# Side-chain edits in a minibinder for a PPC domain-containing protein

The target was a PPC domain-containing protein from an Actinomycetes bacterium.

Target sequence, possibly a single domain: MRTYPSDDGRAAFVSLERDEDLMDGLNLAVAELGFRAATLQVIGGLEEAALGYLDPSTQEYVRTTTGHVEIASGLGNVSVRDGEPFIHLHLVVSGIDGSARGGHAMDGCRAFVVEAYLRELTGPPPVRLPVEGMALKVWPGTPPTAS

Starting binder sequence: SKEELEERKKDLLEKFKEIAKEVVSDEDFEVYEELHEEFKDDFEESESMKEFISILAYFFQEMYYYLYKNGDYDTADEAAKEFSKLLEEELKSQ

In silico complex, binder last:
């Protein structure tokens, strides 16, 4: 992993080495940059992808894996979870036939070529907290209506 | 029951307060007390633990905001960690 920060330190391009884990490499970049809240954009290619789908009926992630794919779209953010920076990233990947699939980026996305952009959101980060009936910790919002 | 709800609300709020006392400085605990006074009616008017926990989460985001703006980044993050643990335990006990 290598960072290419802006002069003001508020943004950076990030590249990963081939065979680096995507999430590990991005977490190292966030730690090096000292970002606690940011936007994240990712393109490139993966030799392997691991994608999750949070099943709303079970509150469990269904994991799928692929071989070599293009990263057609990678969008996410950095916020605070359990007192630490946390990357939430979704990918759309495409195979050789142009078919697309997507989901939550998990451990096991192995880089072929990864190029990312991180832009810091200055000021207090949103904090992810547990909520009833959801496996995912979420940002606090307007209190929900009782259901 | 309504009595059970009010007891659970009180118990959780007291645990929140004890974490705040332990984790934050005396100066930052004054921020906690001021924010608590602002949210007091919202806490009392909530009609379910789901609603009460949502108000607590919103309250904590406001507290995190003030800790962060005061430059107390490590304290804010430790508080976030401890409050997240408390909320997890409360949701698990249902």
């Amino acid at each position: 992993m290598r960072t290419y920060p802006s002069d003001d330190g508020r943004a950076a391009f990030v590249s990963l080495e081939r065979d680096e884990d995507l999430m590990d490499g991005l977490n190292l970049a966030v730690a090096e940059l000292g970002f606690r809240a940011a936007t994240l954009q990712v393109i490139g290619g993966l030799e392997e992808a691991a994608l999750g789908y949070l099943d709303p009926s079970t509150q469990e992630y269904v994991r799928t894996t692929t071989g070599h794919v293009e990263i057609a779209s990678g969008l996410g953010n950095v916020s605070v979870r359990d007192g630490e920076p946390f990357i939430h990233l979704h990918l759309v990947v495409s195979g050789i036939d142009g078919s697309a699939r997507g989901g939550h980026a998990m451990d096991g996305c192995r880089a072929f070529v990864v190029e990312a952009y991180l832009r810091e959101l200055t000021g207090p980060p949103p904090v992810r907290l547990p909520v009833e009936g959801m496996a995912l910790k979420v940002w606090p919002g307007t209190p929900p209506t009782a259901s | 029951s309504k009595e059970e709800l009010e007891e659970r609300k009180k118990d959780l709020l007291e645990k929140f307060k004890e974490i705040a006392k332990e984790v934050v400085s005396d100066e930052d605990f004054e921020v906690y007390e001021e924010l608590h006074e602002e949210f007091k009616d919202d806490f009392e008017e909530s009609e379910s633990m789901k609603e009460f926990i949502s108000i607590l989460a919103y309250f904590f985001q406001e507290m995190y905001y003030y800790l962060y703006k005061n430059g107390d980044y490590d304290t804010a993050d430790e508080a976030a960690k401890e409050f997240s643990k408390l909320l997890e335990e409360e949701l698990k006990s249902q």

All structures and binding effects described here were computed, and none was measured experimentally.

1. The edit Q94K was made to the starting design, which served as the initial baseline. The binder's C-terminal Q94 only grazed target E132. The variant was predicted to bind on par with the baseline and was not kept. K94 found no lasting partner despite the nearby acid, perhaps because a chain end is too mobile to hold a salt bridge.

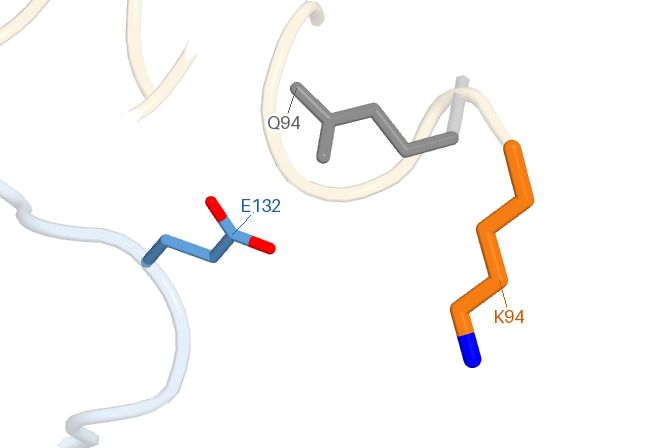
Q94K beside target E132, with the old side chain in gray, the new one in orange and the target in blue. Here and below, any dashes link polar atoms that lie close in one sampled model; the text counts only contacts that most of the models share.

2. S84D replaced a serine in binder helix 4 that hydrogen-bonded to target D82 and K137. Predicted binding, given this edit, dropped sharply, and the serine stayed. The complex could not be modelled reliably, but a carboxylate here would plausibly repel target D82 and could not donate a hydrogen bond as the hydroxyl could.

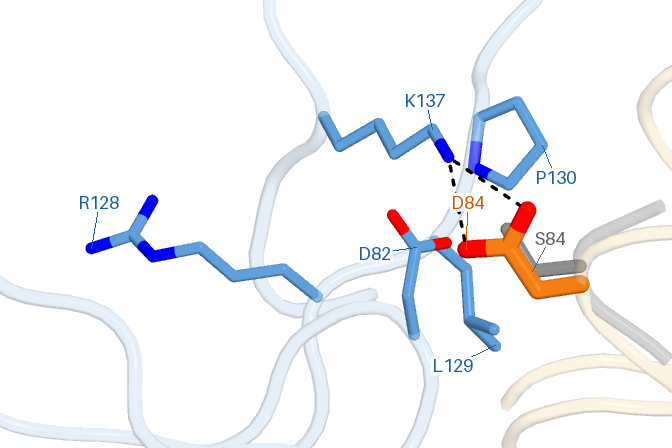
S84D with target D82, R128, L129, P130 and K137.

3. S84L exchanged the same serine, the partner of target D82 and K137, for a hydrophobic residue. With leucine in the binder, predicted affinity fell far below the baseline, and the edit was discarded. No dependable binding geometry emerged. Leucine presumably gave up the hydrogen bonds while crowding charged groups with nonpolar bulk.

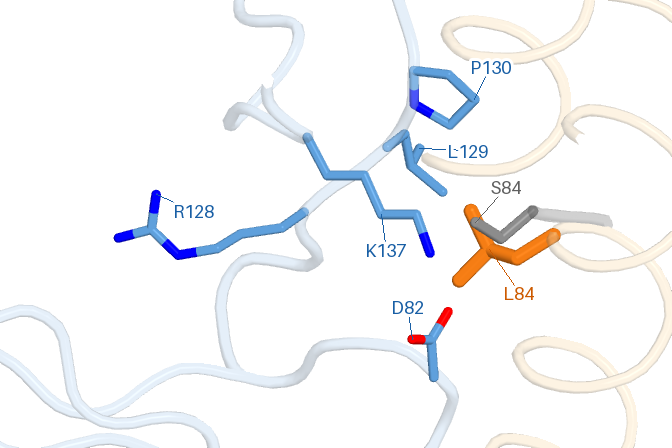
S84L among target D82, L129, P130 and K137.

4. F39Y added a hydroxyl to a phenylalanine in binder helix 2 that had no persistent contact with the target. Here the edit kept predicted binding steady and was not adopted. Y39 likewise stayed out of contact. Elsewhere, binder Y64 gained a hydrogen bond to target R36, binder I55 left target P143, and binder Q61 lost its hydrogen bond to the target P125 backbone and its contact with P126. These shifts may have been minor or may have offset one another.

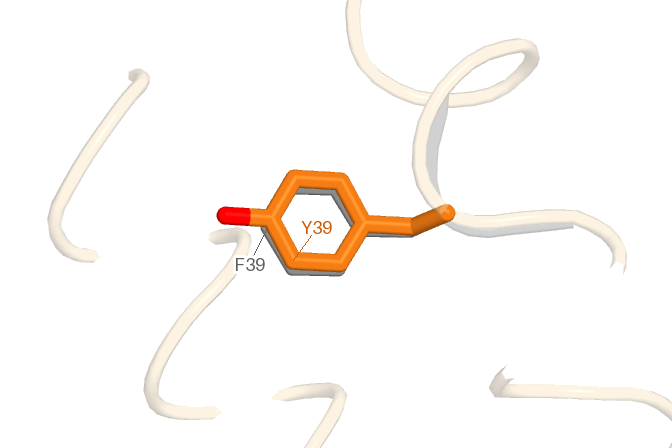
F39Y, with no target residue near enough to be drawn.

5. D77E lengthened an aspartate in binder helix 4 that formed a salt bridge with target R36 and lay against G83. The variant was predicted to bind more loosely than the baseline and was set aside. Its placement on the target was too uncertain to assign contacts. Since the charge was unchanged, the result suggested that the reach of the side chain mattered.

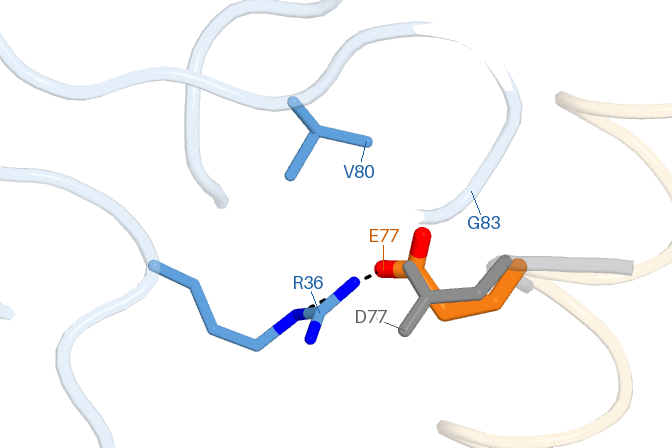
D77E with target R36, V80 and G83.

6. Q94N shortened the binder's terminal glutamine, which brushed target E132. Computed binding stayed level, and the baseline was unchanged. N94 made no stable contact, while packing against target L129 passed from binder L87 to F83. Together with the lysine variant, this implied that the terminus contributed little.

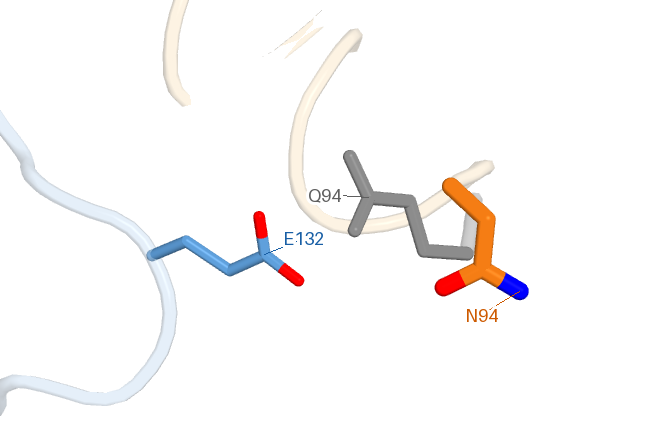
Q94N near target E132.

7. Y58R/Y64W/Y68L/L87G altered binder helices 3 and 4 together. In helix 3, Y58 skimmed target P140 and G141, Y64 rested on target P125 and V127, and Y68 covered target R36, G123, P124 and P125. In helix 4, L87 met target L129 and P130. When these edits were introduced, predicted affinity fell steeply, and none was retained. No trustworthy structure of the complex resulted. Lost packing or a helix destabilized by glycine could have been responsible, but no single edit could be blamed.

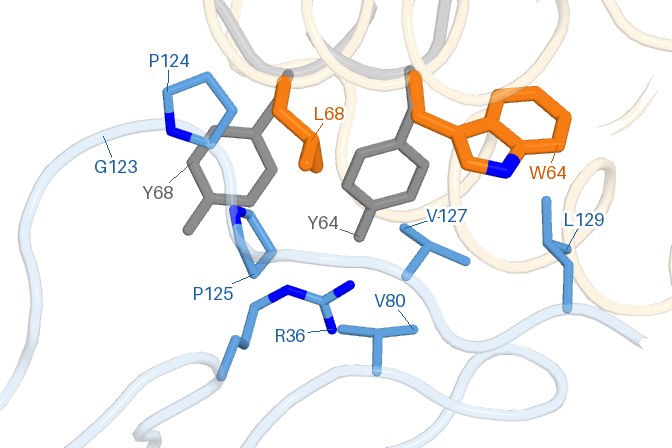
Y64W/Y68L with target R36, G123, P124, P125 and V127.

8. S84W put the largest side chain in place of the binder serine that bonded to target D82 and K137. Here the edit lowered predicted binding greatly and was rejected. The bound arrangement was again unresolved. With acidic, aliphatic and aromatic replacements all disfavored, the site appeared to need a small residue able both to donate and to accept hydrogen bonds.

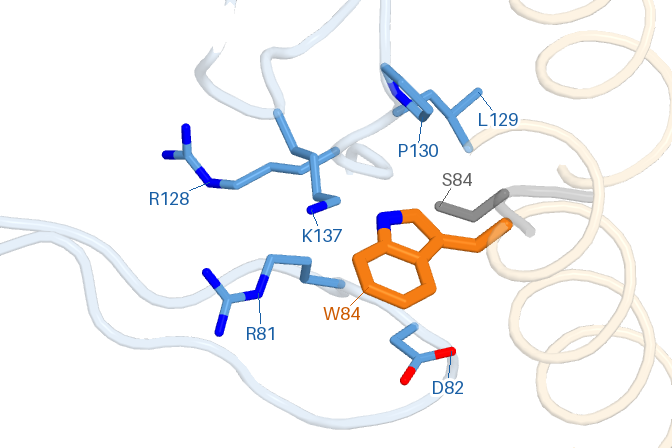
S84W with target R81, D82, L129, P130 and K137.

9. D77S removed the binder carboxylate that paired with target R36 next to G83. The variant was expected to bind less tightly than the baseline, so aspartate remained. S77 still lay against target G83 and formed a hydrogen bond to its backbone, but the salt bridge was gone. The neutral bond apparently did not make up for a well-placed ion pair.

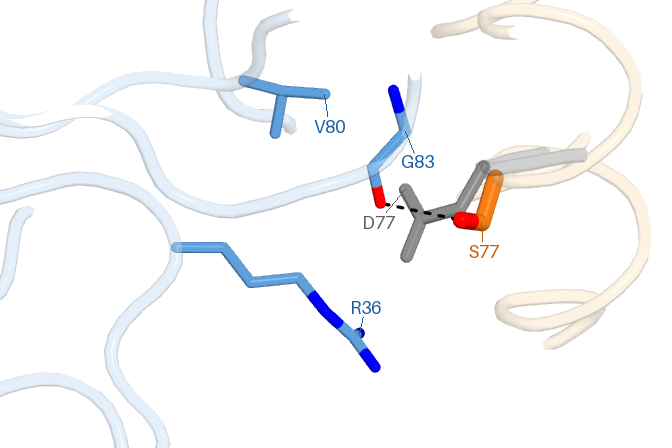
D77S beside target R36, V80 and G83.

10. A57S added a hydroxyl to an alanine in binder helix 3 that sat against target P140. Predicted binding, given this edit, rose, and the variant became the baseline. S57 kept the proline contact, and binder F83 took over from L87 against target L129. That exchange had also accompanied Q94N without benefit, and no new hydrogen bond to the target appeared, so the contacts did not explain the gain.

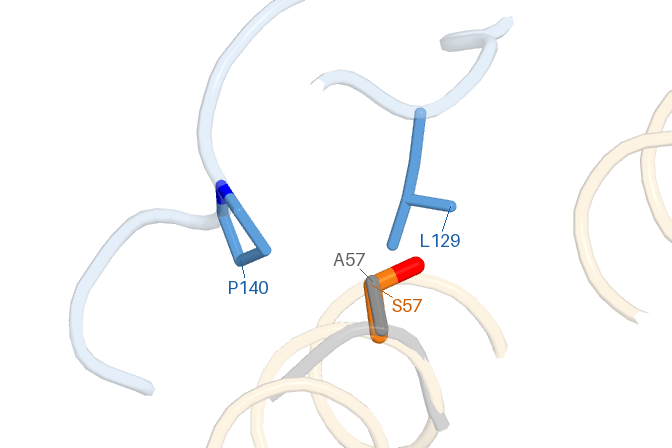
A57S with target L129 and P140.

11. Q61N shortened a glutamine in binder helix 3 that hydrogen-bonded to the target backbone at P125 and V127 and lay along P126 and V127. When asparagine was put in, modelled affinity fell, and glutamine was retained. N61 lost those bonds and made only glancing contact with target V127 and P140. The amide probably needed the extra methylene to reach the main chain of this proline-rich loop.

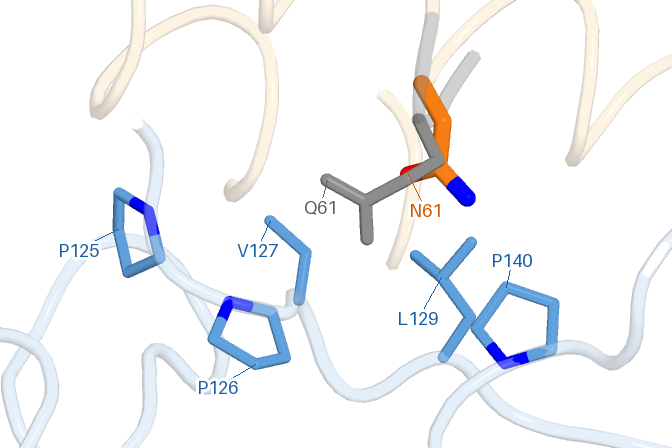
Q61N with target P125, P126, V127 and P140.

12. D77E was tried again, now on the baseline carrying A57S, where binder D77 still paired with target R36 and touched G83. Here the edit lowered predicted binding substantially and was not kept. This time a bound structure was obtained, in which E77 preserved the salt bridge and packed against both target residues. The contacts alone did not account for the loss, although the longer side chain may have held the pair in a strained geometry.

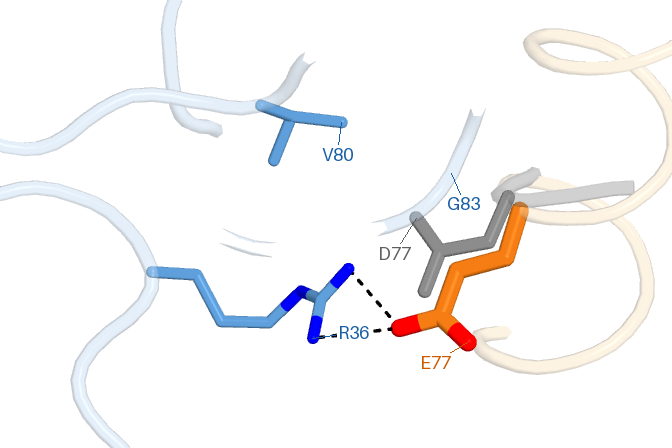
D77E alongside target R36, V80 and G83.

13. Y58A removed a ring in binder helix 3 that, in this baseline, leaned on target T142 and P143. The variant was predicted to bind about as tightly as the baseline and was not carried forward. A58 still reached target P143, while binder F39 gained contact with that proline and binder Q61 with target P140. The ring seemed dispensable, possibly because other residues compensated.

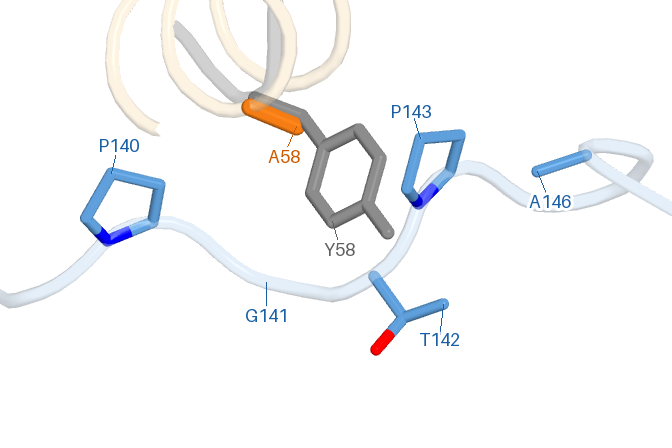
Y58A with target P140, G141, T142 and P143.

14. D42N neutralized an aspartate in binder helix 2 that hydrogen-bonded to target T145. Computed binding stayed level with this edit, and the baseline stood. N42 lost the bond and only skirted target T145 and A146. A polar contact so near the end of the target chain was probably worth little.

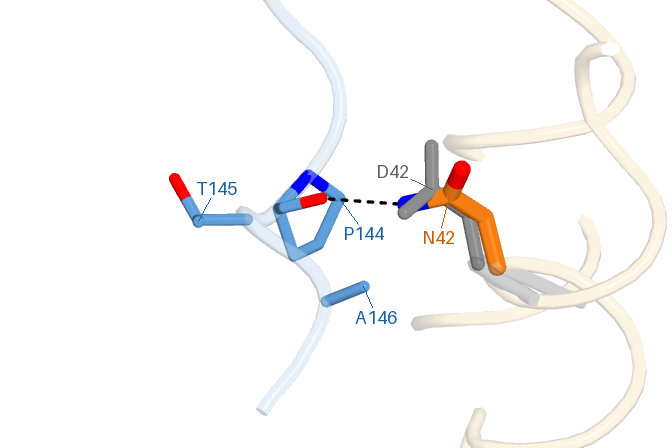
D42N near target P144, T145 and A146.

15. Y58H placed a smaller, more polar ring where the binder tyrosine met target T142 and P143. With histidine in the binder, predicted affinity fell, and the edit was dropped. H58 kept only the P143 contact, and binder Q61 lost its packing against target P126. Because alanine had been tolerated, reduced size was an unlikely cause; the polar imidazole may instead have suited the proline surface poorly.

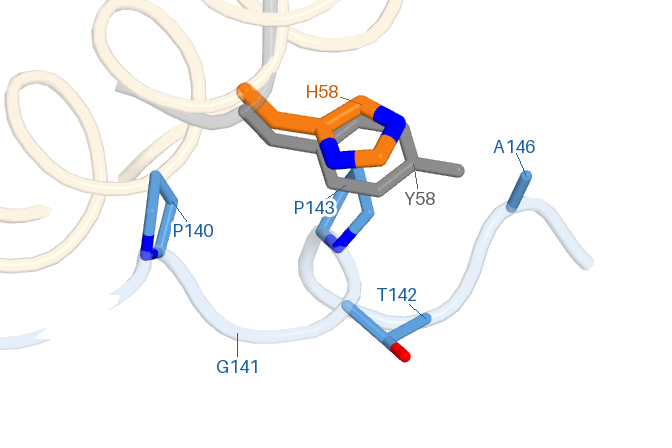
Y58H beside target P140, G141, T142 and P143.

16. Y65F removed the hydroxyl from a tyrosine in binder helix 3 that rested against target P124. Here the edit kept modelled binding steady and was not taken up. F65 met the same proline, suggesting that the hydroxyl had added little.

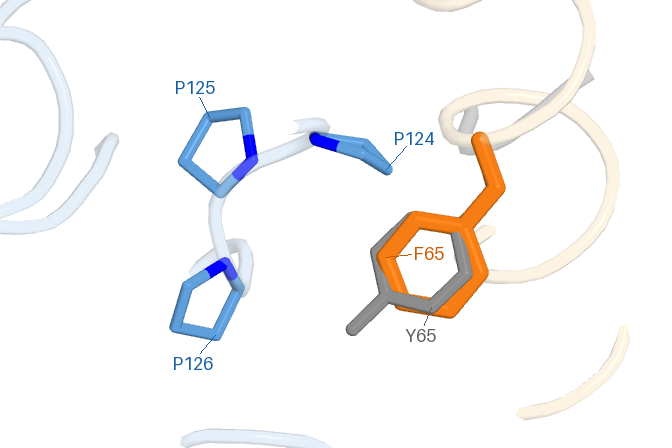
Y65F with target P124, P125 and P126.

17. Y65N replaced the same binder tyrosine, still against target P124, with a short amide. The variant was predicted to bind far more tightly than the baseline and succeeded it, carrying A57S/Y65N. N65 continued to touch target P124 and gained no new partner, leaving the improvement unexplained by contacts. Since tyrosine and phenylalanine had behaved alike, one possibility was that a bulky ring hindered the helix from settling against the target loop.

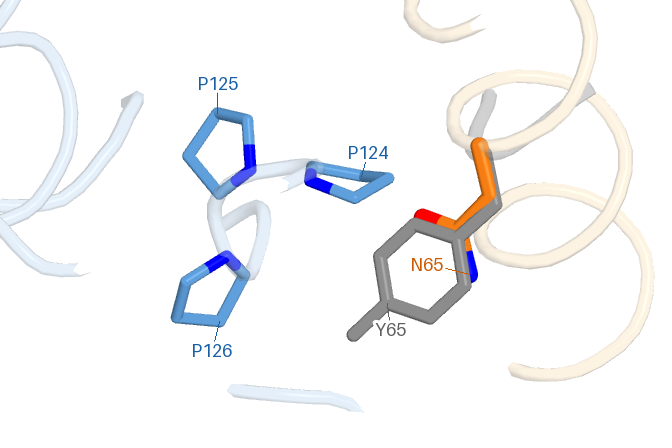
Y65N beside target P124, P125 and P126.

18. D42I/I53R/Y73I/L91I spanned three binder helices. D42 in helix 2 now only grazed target T145 and A146, I53 in helix 3 and Y73 in helix 4 had no consistent target partners, and L91 in helix 4 lay against target P130, V131 and E132. Predicted binding, given these edits, rose, and all were kept. I42 packed against target A146, R53 formed a salt bridge with target E132, and I73 met target R36. I91 preserved the leucine's contacts, while binder E88 lost its packing against target K137 but kept their salt bridge. The added ion pair and nonpolar contacts plausibly helped, although no edit was tested alone.

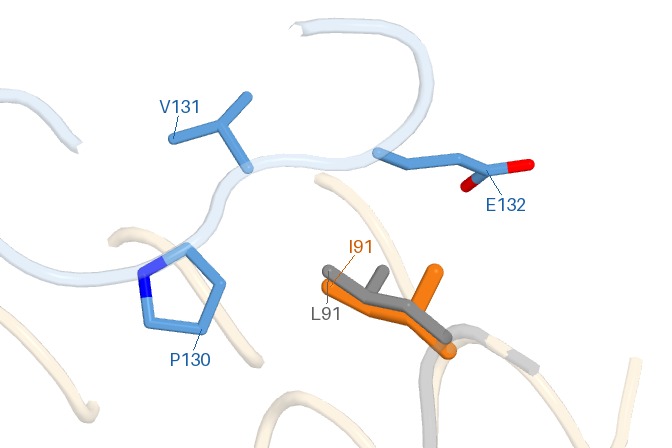
L91I with target P130, V131 and E132.

The best design overall carried D42I/I53R/A57S/Y65N/Y73I/L91I. It was predicted to bind far better than the starting design, and its interface was modelled with confidence.

Final binder sequence: SKEELEERKKDLLEKFKEIAKEVVSDEDFEVYEELHEEFKDIFEESESMKEFRSILSYFFQEMYNYLYKNGDIDTADEAAKEFSKLLEEEIKSQ

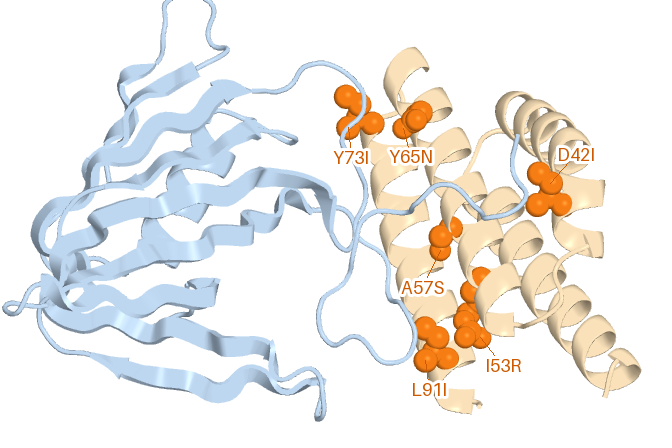
The whole final complex, with the target in pale blue, the binder in pale orange and side chains differing from the start as orange spheres.

The predictions favored a binder that laid helices 3 and 4 across the target's proline-rich loops and secured them with closely fitted polar residues. The clearest preferences were for serine at binder position 84, bonding to target D82 and K137; aspartate at 77, pairing with target R36; and glutamine at 61, reaching the target backbone at P125 and V127. Around these, binder Y64 and Y68 covered the target loop from G123 to V127, and hydrophobic binder F83, L87 and I91 lined the target stretch from L129 to E132, although their separate contributions were not established.

Small polar residues were favored at binder positions 57 and 65, with serine against target P140 and asparagine against target P124. Arginine at binder position 53, facing target E132, and isoleucines at 42, 73 and 91 were supported only as a group. The edits tried at binder positions 39 and 94 made little difference, and position 58 accepted tyrosine or alanine. The predictions argued against acidic or bulky residues at 84, lengthening or neutralizing D77, shortening Q61, histidine at 58, and the combined Y58R/Y64W/Y68L/L87G change. At positions 61 and 77, keeping the functional group was not enough, since the target also appeared to require the side-chain length that placed it well.